# Mutating a minibinder against a LuxR family regulator

The target is a LuxR family transcriptional regulator from the Terrabacteria group.

Target sequence: MKSQMSRINKEHRAELQQAYKELKKRAAVYQIRNTMNGKLFIDSTLNLKTLNGEKFMLNMGTHNNRSLQQEWKEFGEDAFVFEVLEELKKPENEYVDIKDELKKLKDKWLGQVQPYGEKGYN

Starting minibinder: SPPLSQDEKAARYVEETADDLIAEGHPEAGEIFRESFETGDPEAFKEYKERNDPDVAERMIEGMRKAFRIMEEED

Here is the predicted structure of the unmutated complex.
């Protein structure tokens, strides 16, 4: 009789399904690097999937950063690479302000890299 | 049942926007809008923009921007 093993497997699957429903979005600080001149653009996102949207807007000519948009058109998409600099660690509890932690993380990378003026597009 | 995630909300917004474009007499725009969101490939959209009404193309651009903004918001 296998009914107890069937019940145990069902409970295990339910636990795995619940864990998938509780997965957090991947928040990160990233950069866009022009490989032809080394210029950098540093930004952050609560959801790494939105980098597809940023690439789409650059390819359409409608990105909000004018100097990045101009060089994207000039050098072409293949000249640029998107690189995750650091993913935000999962919060320890519900009181962690994820947006503030992400801003602190972005400010750290901006301070270290300083992608301003001739060094980048920020 | 749990509430929709921001990714699910964005996908629903895209479907509704595409359906609206189709109902308003722009079926190619609606299909291209949905496909562009799902794949991230801008080539069909670029070709549509060059050949068609700039007001429709602008609406598709703003809709795409909003869809990705929804995905970036907190759940």
């Amino acid at each position: 009789m296998k009914s107890q093993m069937s019940r145990i497997n069902k409970e295990h699957r339910a636990e795995l399904q619940q864990a998938y429903k509780e997965l957090k979005k991947r928040a990160a600080v990233y950069q866009i690097r022009n490989t032809m001149n080394g210029k950098l653009f540093i930004d952050s996102t609560l959801n790494l999937k939105t980098l597809n949207g940023e690439k789409f807007m650059l390819n359409m000519g409608t990105h909000n950063n004018r100097s990045l948009q101009q060089e994207w058109k000039e050098f072409g998409e293949d000249a640029f690479v998107f690189e995750v600099l650091e993913e935000l660690k999962k919060p320890e509890n519900e009181y962690v302000d994820i947006k503030d932690e992400l801003k602190k993380l972005k400010d750290k990378w901006l301070g270290q890299v300083q992608p301003y003026g001739e060094k980048g597009y920020n | 049942s749990p509430p929709l995630s921001q990714d699910e909300k964005a996908a629903r917004y895209v479907e509704e926007t595409a359906d609206d474009l189709i109902a308003e007499g722009h079926p190619e725009a609606g299909e291209i809008f949905r496909e562009s969101f799902e794949t991230g490939d801008p080539e069909a959209f670029k070709e549509y923009k060059e050949r068609n009404d700039p007001d429709v193309a602008e609406r598709m651009i703003e809709g795409m921007r909003k869809a990705f903004r929804i995905m970036e918001e907190e759940d």

Every structure and binding effect described here is computed, not measured.

## Step 1: D7A

D7, in the binder's first helix, hydrogen-bonds to target N47 and forms a salt bridge with target K49. Cutting it back to alanine is predicted to weaken binding. The model can no longer place the binder reliably, probably because a methyl group makes neither polar interaction. D7 stays.

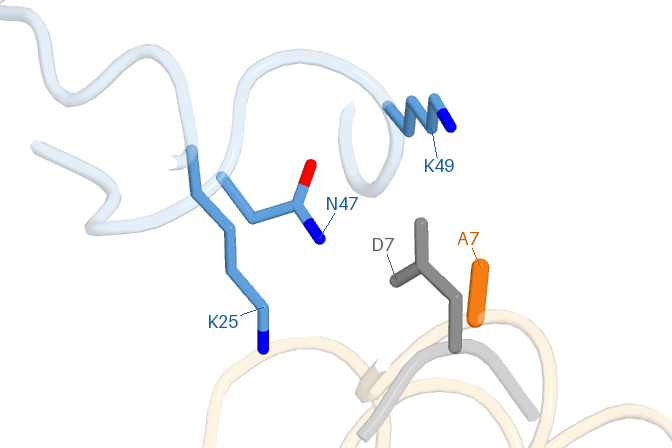
D7A laid onto the earlier design's pose, with the old side chain gray, the new one orange, and target K25, N47 and K49 blue. Here and below, any dashes link polar atoms that lie close in one sampled model; the text goes by what most predictions agree on, which may be fewer bonds.

## Step 2: Q6R

Next door, binder Q6 only grazes target K25. Arginine here is disfavored by the calculation, and Q6 is retained. No dependable binding mode emerges; repulsion between the arginine and the target's lysine is one possible cause.

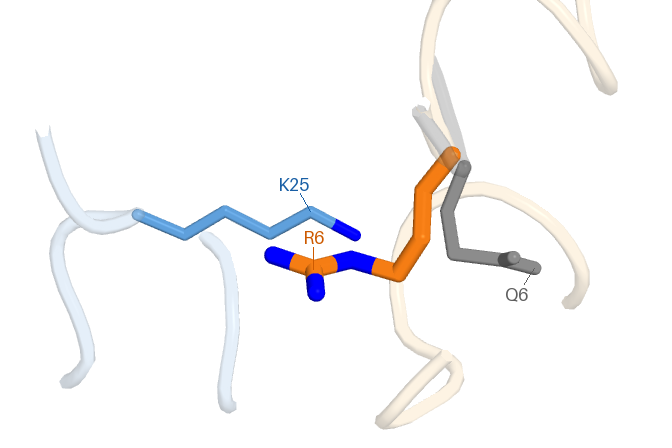
Q6R laid onto the earlier design's pose, beside target K25.

## Step 3: P42A

P42, in binder helix 3, rests against target F56 and N59. Alanine gives a predicted gain, making this the best design so far. A42 keeps the contact with F56 and gives up N59. The contacts don't explain the gain, though alanine may suit the helix better than proline's rigid ring.

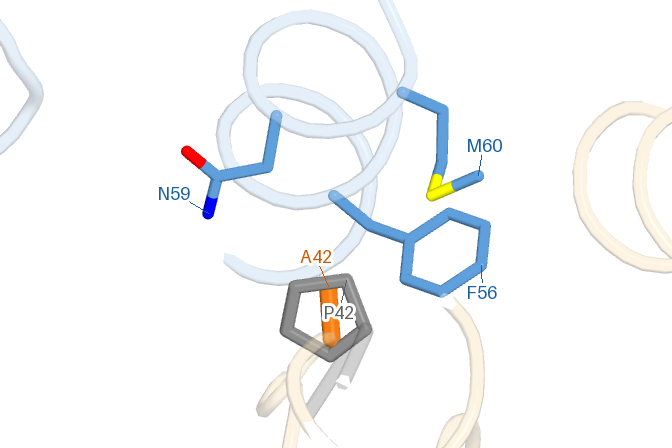
P42A with target F56, N59 and M60.

## Step 4: E72D

In binder helix 4, E72 lies against target T45 and hydrogen-bonds to the target at T45, T50 and the backbone of L46. The aspartate variant is expected to be a stronger binder and is carried forward. D72 loses the bond to T50 but holds those to T45 and L46. The shorter side chain may present the same carboxylate with less flexibility to surrender on binding.

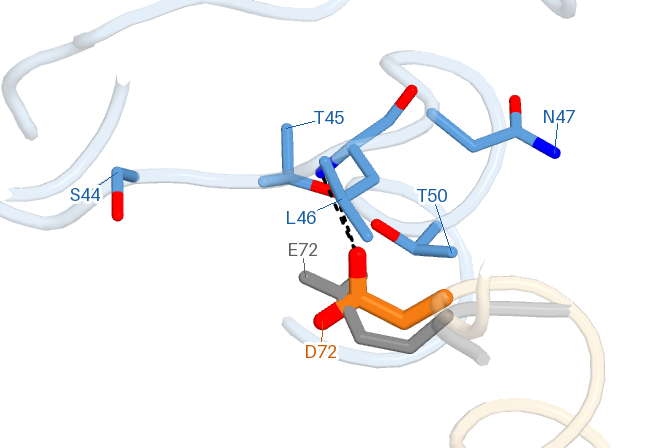
E72D among target S44, T45, L46, N47 and T50.

## Step 5: E74Q

E74, in the binder's C-terminal tail, leans on target K99. With glutamine, the design is less likely to bind, by the model, so E74 stays. Q74 still lies against K99, and the contacts leave the loss unexplained.

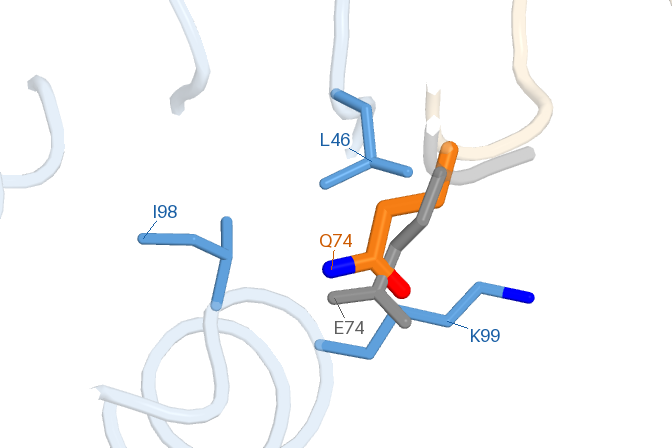
E74Q near target L46, I98 and K99.

## Step 6: K46D

In the best design so far, K46 of helix 3 just brushes target N59 and M60. Reversing its charge with aspartate brings a large predicted loss, and the mutation is dropped. The binder's position becomes uncertain. Such light contacts can't account for this; the charge reversal or aspartate's poor fit in helices may be responsible.

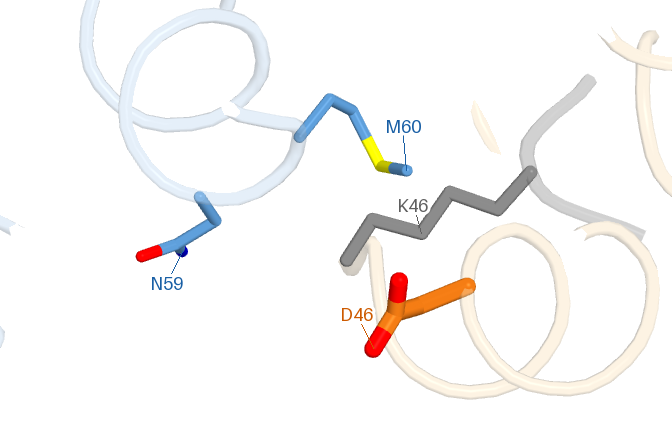
K46D with target N59 and M60.

## Step 7: D7S

Binder D7 still hydrogen-bonds to target N47, and now lies against target K24 in a salt bridge. Serine is strongly disfavored by the calculation and is not kept. As with alanine, the model finds no convincing placement. A small hydroxyl apparently cannot replace a carboxylate beside these target lysines.

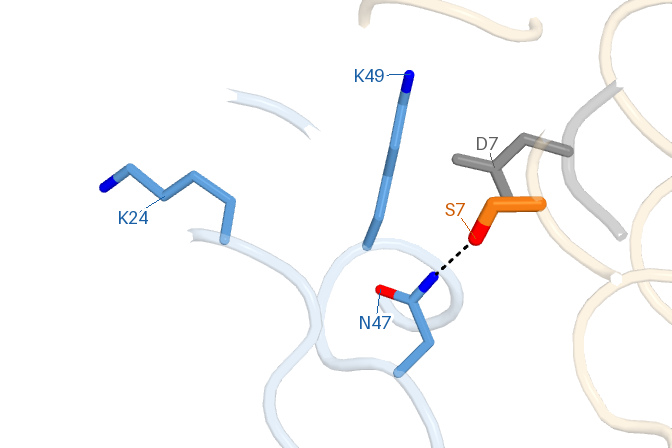
D7S with target K24, N47 and K49.

## Step 8: D72M

Methionine replaces binder D72, which hydrogen-bonds to target T45 and the backbone of target L46. This is predicted to weaken binding greatly, so D72 remains. M72 sits against target T45 and T50, and binder A42 picks up target N59, but the hydrogen bonds are gone. This spot seems to need a good acceptor more than nonpolar bulk.

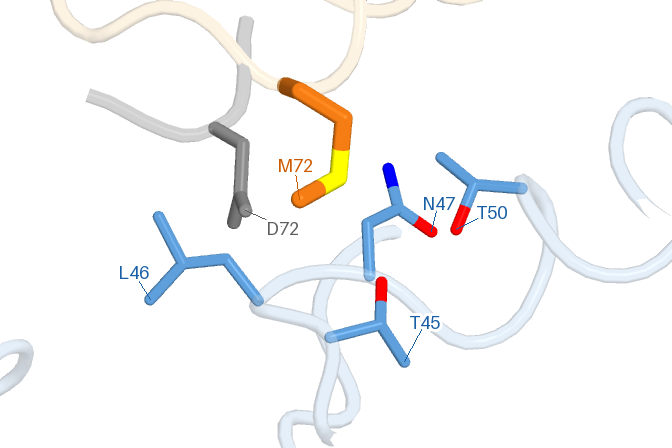
D72M among target T45, L46, N47 and T50.

## Step 9: K46E

Binder K46, at the fringe of target N59 and M60, now becomes glutamate. The variant is expected to be a much weaker binder and is discarded. E46 does make contact with M60, and glutamate is comfortable in helices. The charge reversal shared with K46D is therefore the likelier problem, although no contact shows why.

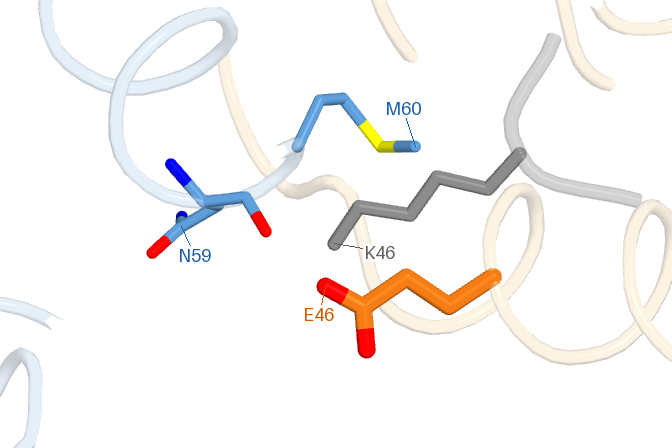
K46E beside target N59 and M60.

## Step 10: F68L

The ring of F68, in binder helix 4, lies over target T50, N52 and G53. Leucine makes the design far less likely to bind, by the model, and is set aside. L68 touches target G53 and M57 but loses T50 and N52, while binder M71 gains T50. Glycine leaves the target's helix backbone exposed, and a flat ring probably covers it better than a branched chain.

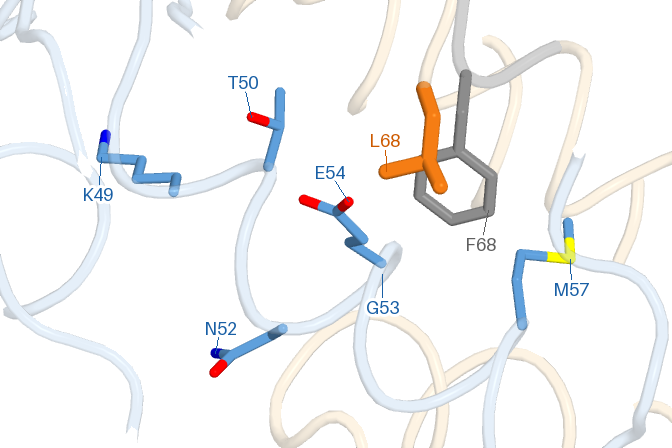
F68L with target T50, N52, G53, M57 and their neighbors.

## Step 11: M64W

A turn away on binder helix 4, M64 nestles against target F56 and M57. Tryptophan produces a predicted loss, so M64 stays. W64 meets target F56 and M60, and the binder shifts. Its F68 gains target F56 and its D72 gains target T50, but its A42 and F45 leave F56 and its D7 loses the bond to target N47. The indole looks too bulky for the original arrangement.

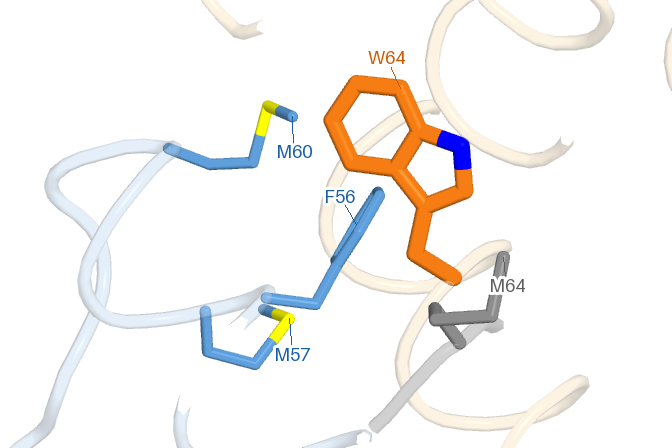
M64W with target F56, M57 and M60.

## Step 12: F68Y

This mutation adds a hydroxyl to binder F68, over target T50, N52 and G53. It is favored by the calculation and joins the best design so far. Y68 touches the same residues, so no new contact explains the gain. Tyrosine keeps the flat ring, and its hydroxyl may suit the polar surroundings.

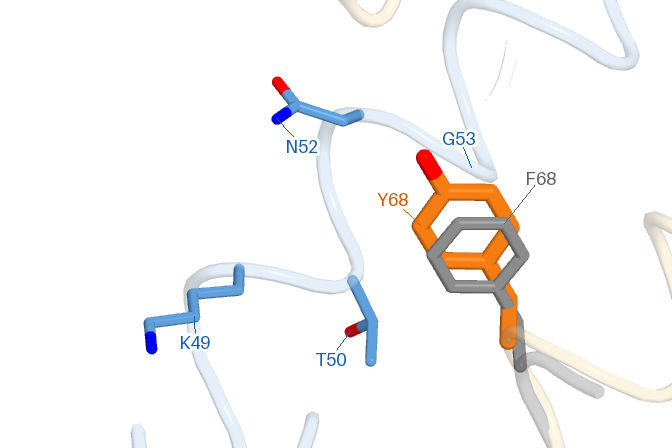
F68Y with target K49, T50, N52 and G53.

## Step 13: M64K

Lysine takes the place of binder M64, against target F56 and M57. The predicted loss is large, and methionine is retained. K64 keeps F56 but loses M57, and binder S36 also comes off F56. Burying a charge in this hydrophobic patch is the likely cost.

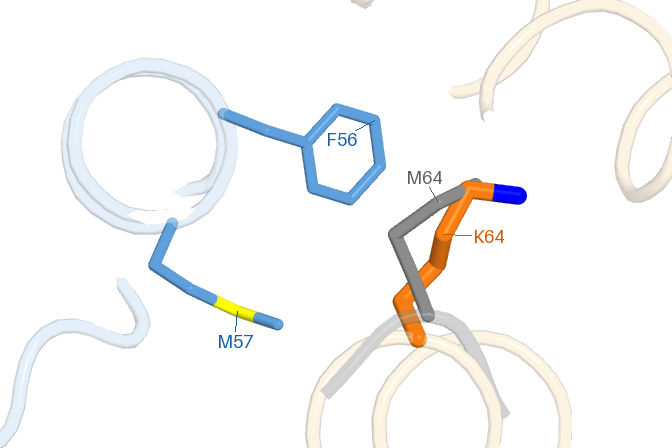
M64K beside target F56 and M57.

## Step 14: F45Y

F45, in binder helix 3, presses on target F56 and M60. Tyrosine is predicted to weaken binding and is not adopted. Y45 keeps both partners, and binder I61 also reaches F56, so lost packing is not the evident cause. The hydroxyl may be unwelcome among these nonpolar side chains.

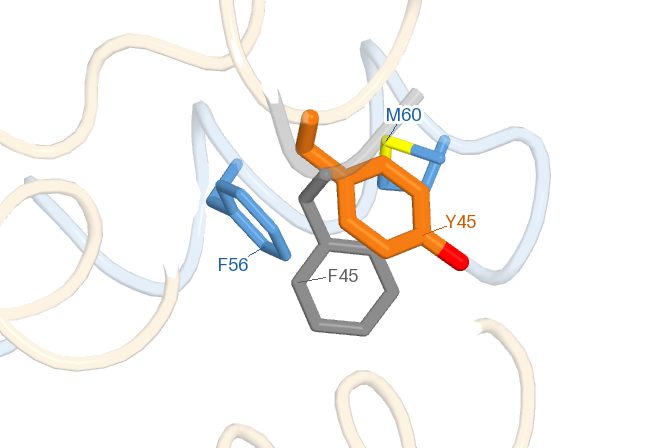
F45Y with target F56 and M60.

## Step 15: F45M

Binder F45, still against target F56 and M60, becomes methionine. The result is expected to be a much stronger binder and is now the best design so far. M45 has the same partners, while binder K46 loses its contact with M60. The contacts alone don't explain the gain; a flexible nonpolar chain may fit this surface better than either ring.

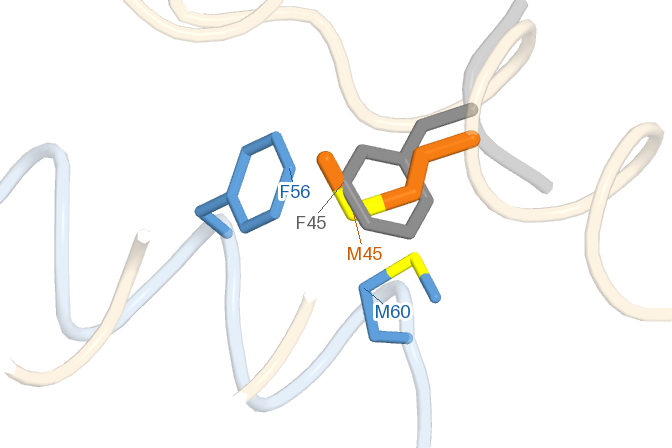
F45M with target F56 and M60.

## Step 16: E74A

Alanine replaces binder E74, which lies against target K99. Predicted binding is essentially unchanged, and E74 is kept. A74 only skims target L46 and K99, suggesting that the glutamate contributes little. Losing the charge is thus an unlikely explanation for the E74Q result.

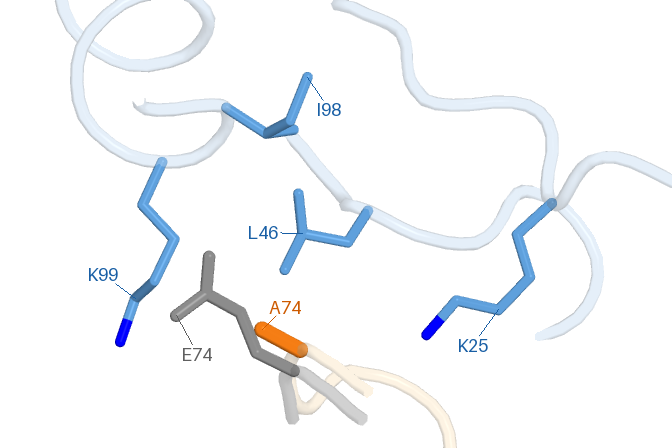
E74A near target K25, L46, I98 and K99.

## Step 17: K49R

The binder's own K49, in helix 3, makes glancing contact with target M60 and T62. The calculation is about indifferent to arginine, so lysine stays. R49 lies against M60 and hydrogen-bonds to its backbone, and binder K46 regains M60. Ordering a long side chain may cost about as much as these contacts return.

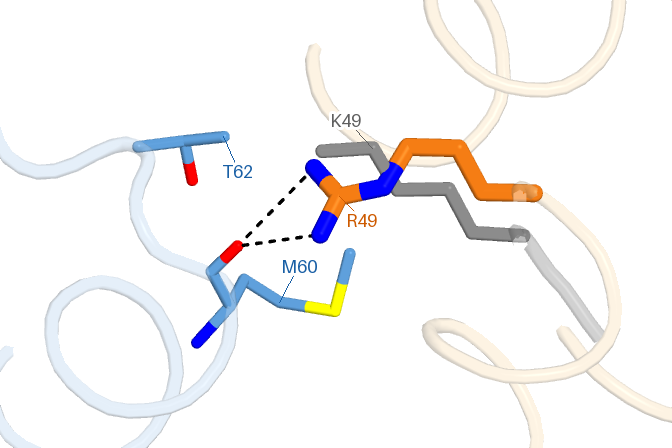
Binder K49R with target M60 and T62.

## The final design and what the target wants

The best design overall is P42A+F45M+F68Y+E72D, a large predicted gain over the start, with a confidently modelled interface.

Final sequence: SPPLSQDEKAARYVEETADDLIAEGHPEAGEIFRESFETGDAEAMKEYKERNDPDVAERMIEGMRKAYRIMDEED

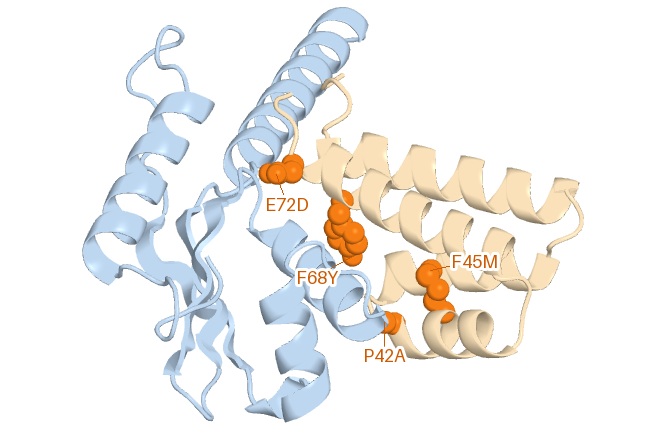
The final complex, with the target pale blue, the binder pale orange, and side chains that differ from the start as orange spheres.

The predictions favor nonpolar side chains of modest size over the target's F56, M57 and M60: alanine at binder position 42 and methionines at 45 and 64. Rings at 45 do less well, and tryptophan or lysine at 64 is disfavored. Over target N52 and G53, by contrast, they favor a flat ring at binder position 68, tyrosine above phenylalanine, and strongly disfavor leucine.

Around this core, they favor aspartate at binder position 7, facing target N47 and the nearby lysines, and at 72, bonded to target T45 and the L46 backbone. They argue against removing either carboxylate, and against an acid at binder position 46, arginine at 6 or glutamine at 74. Extra contacts alone are a poor guide: the predicted gains here come from changing the side chain at a contact the binder already makes.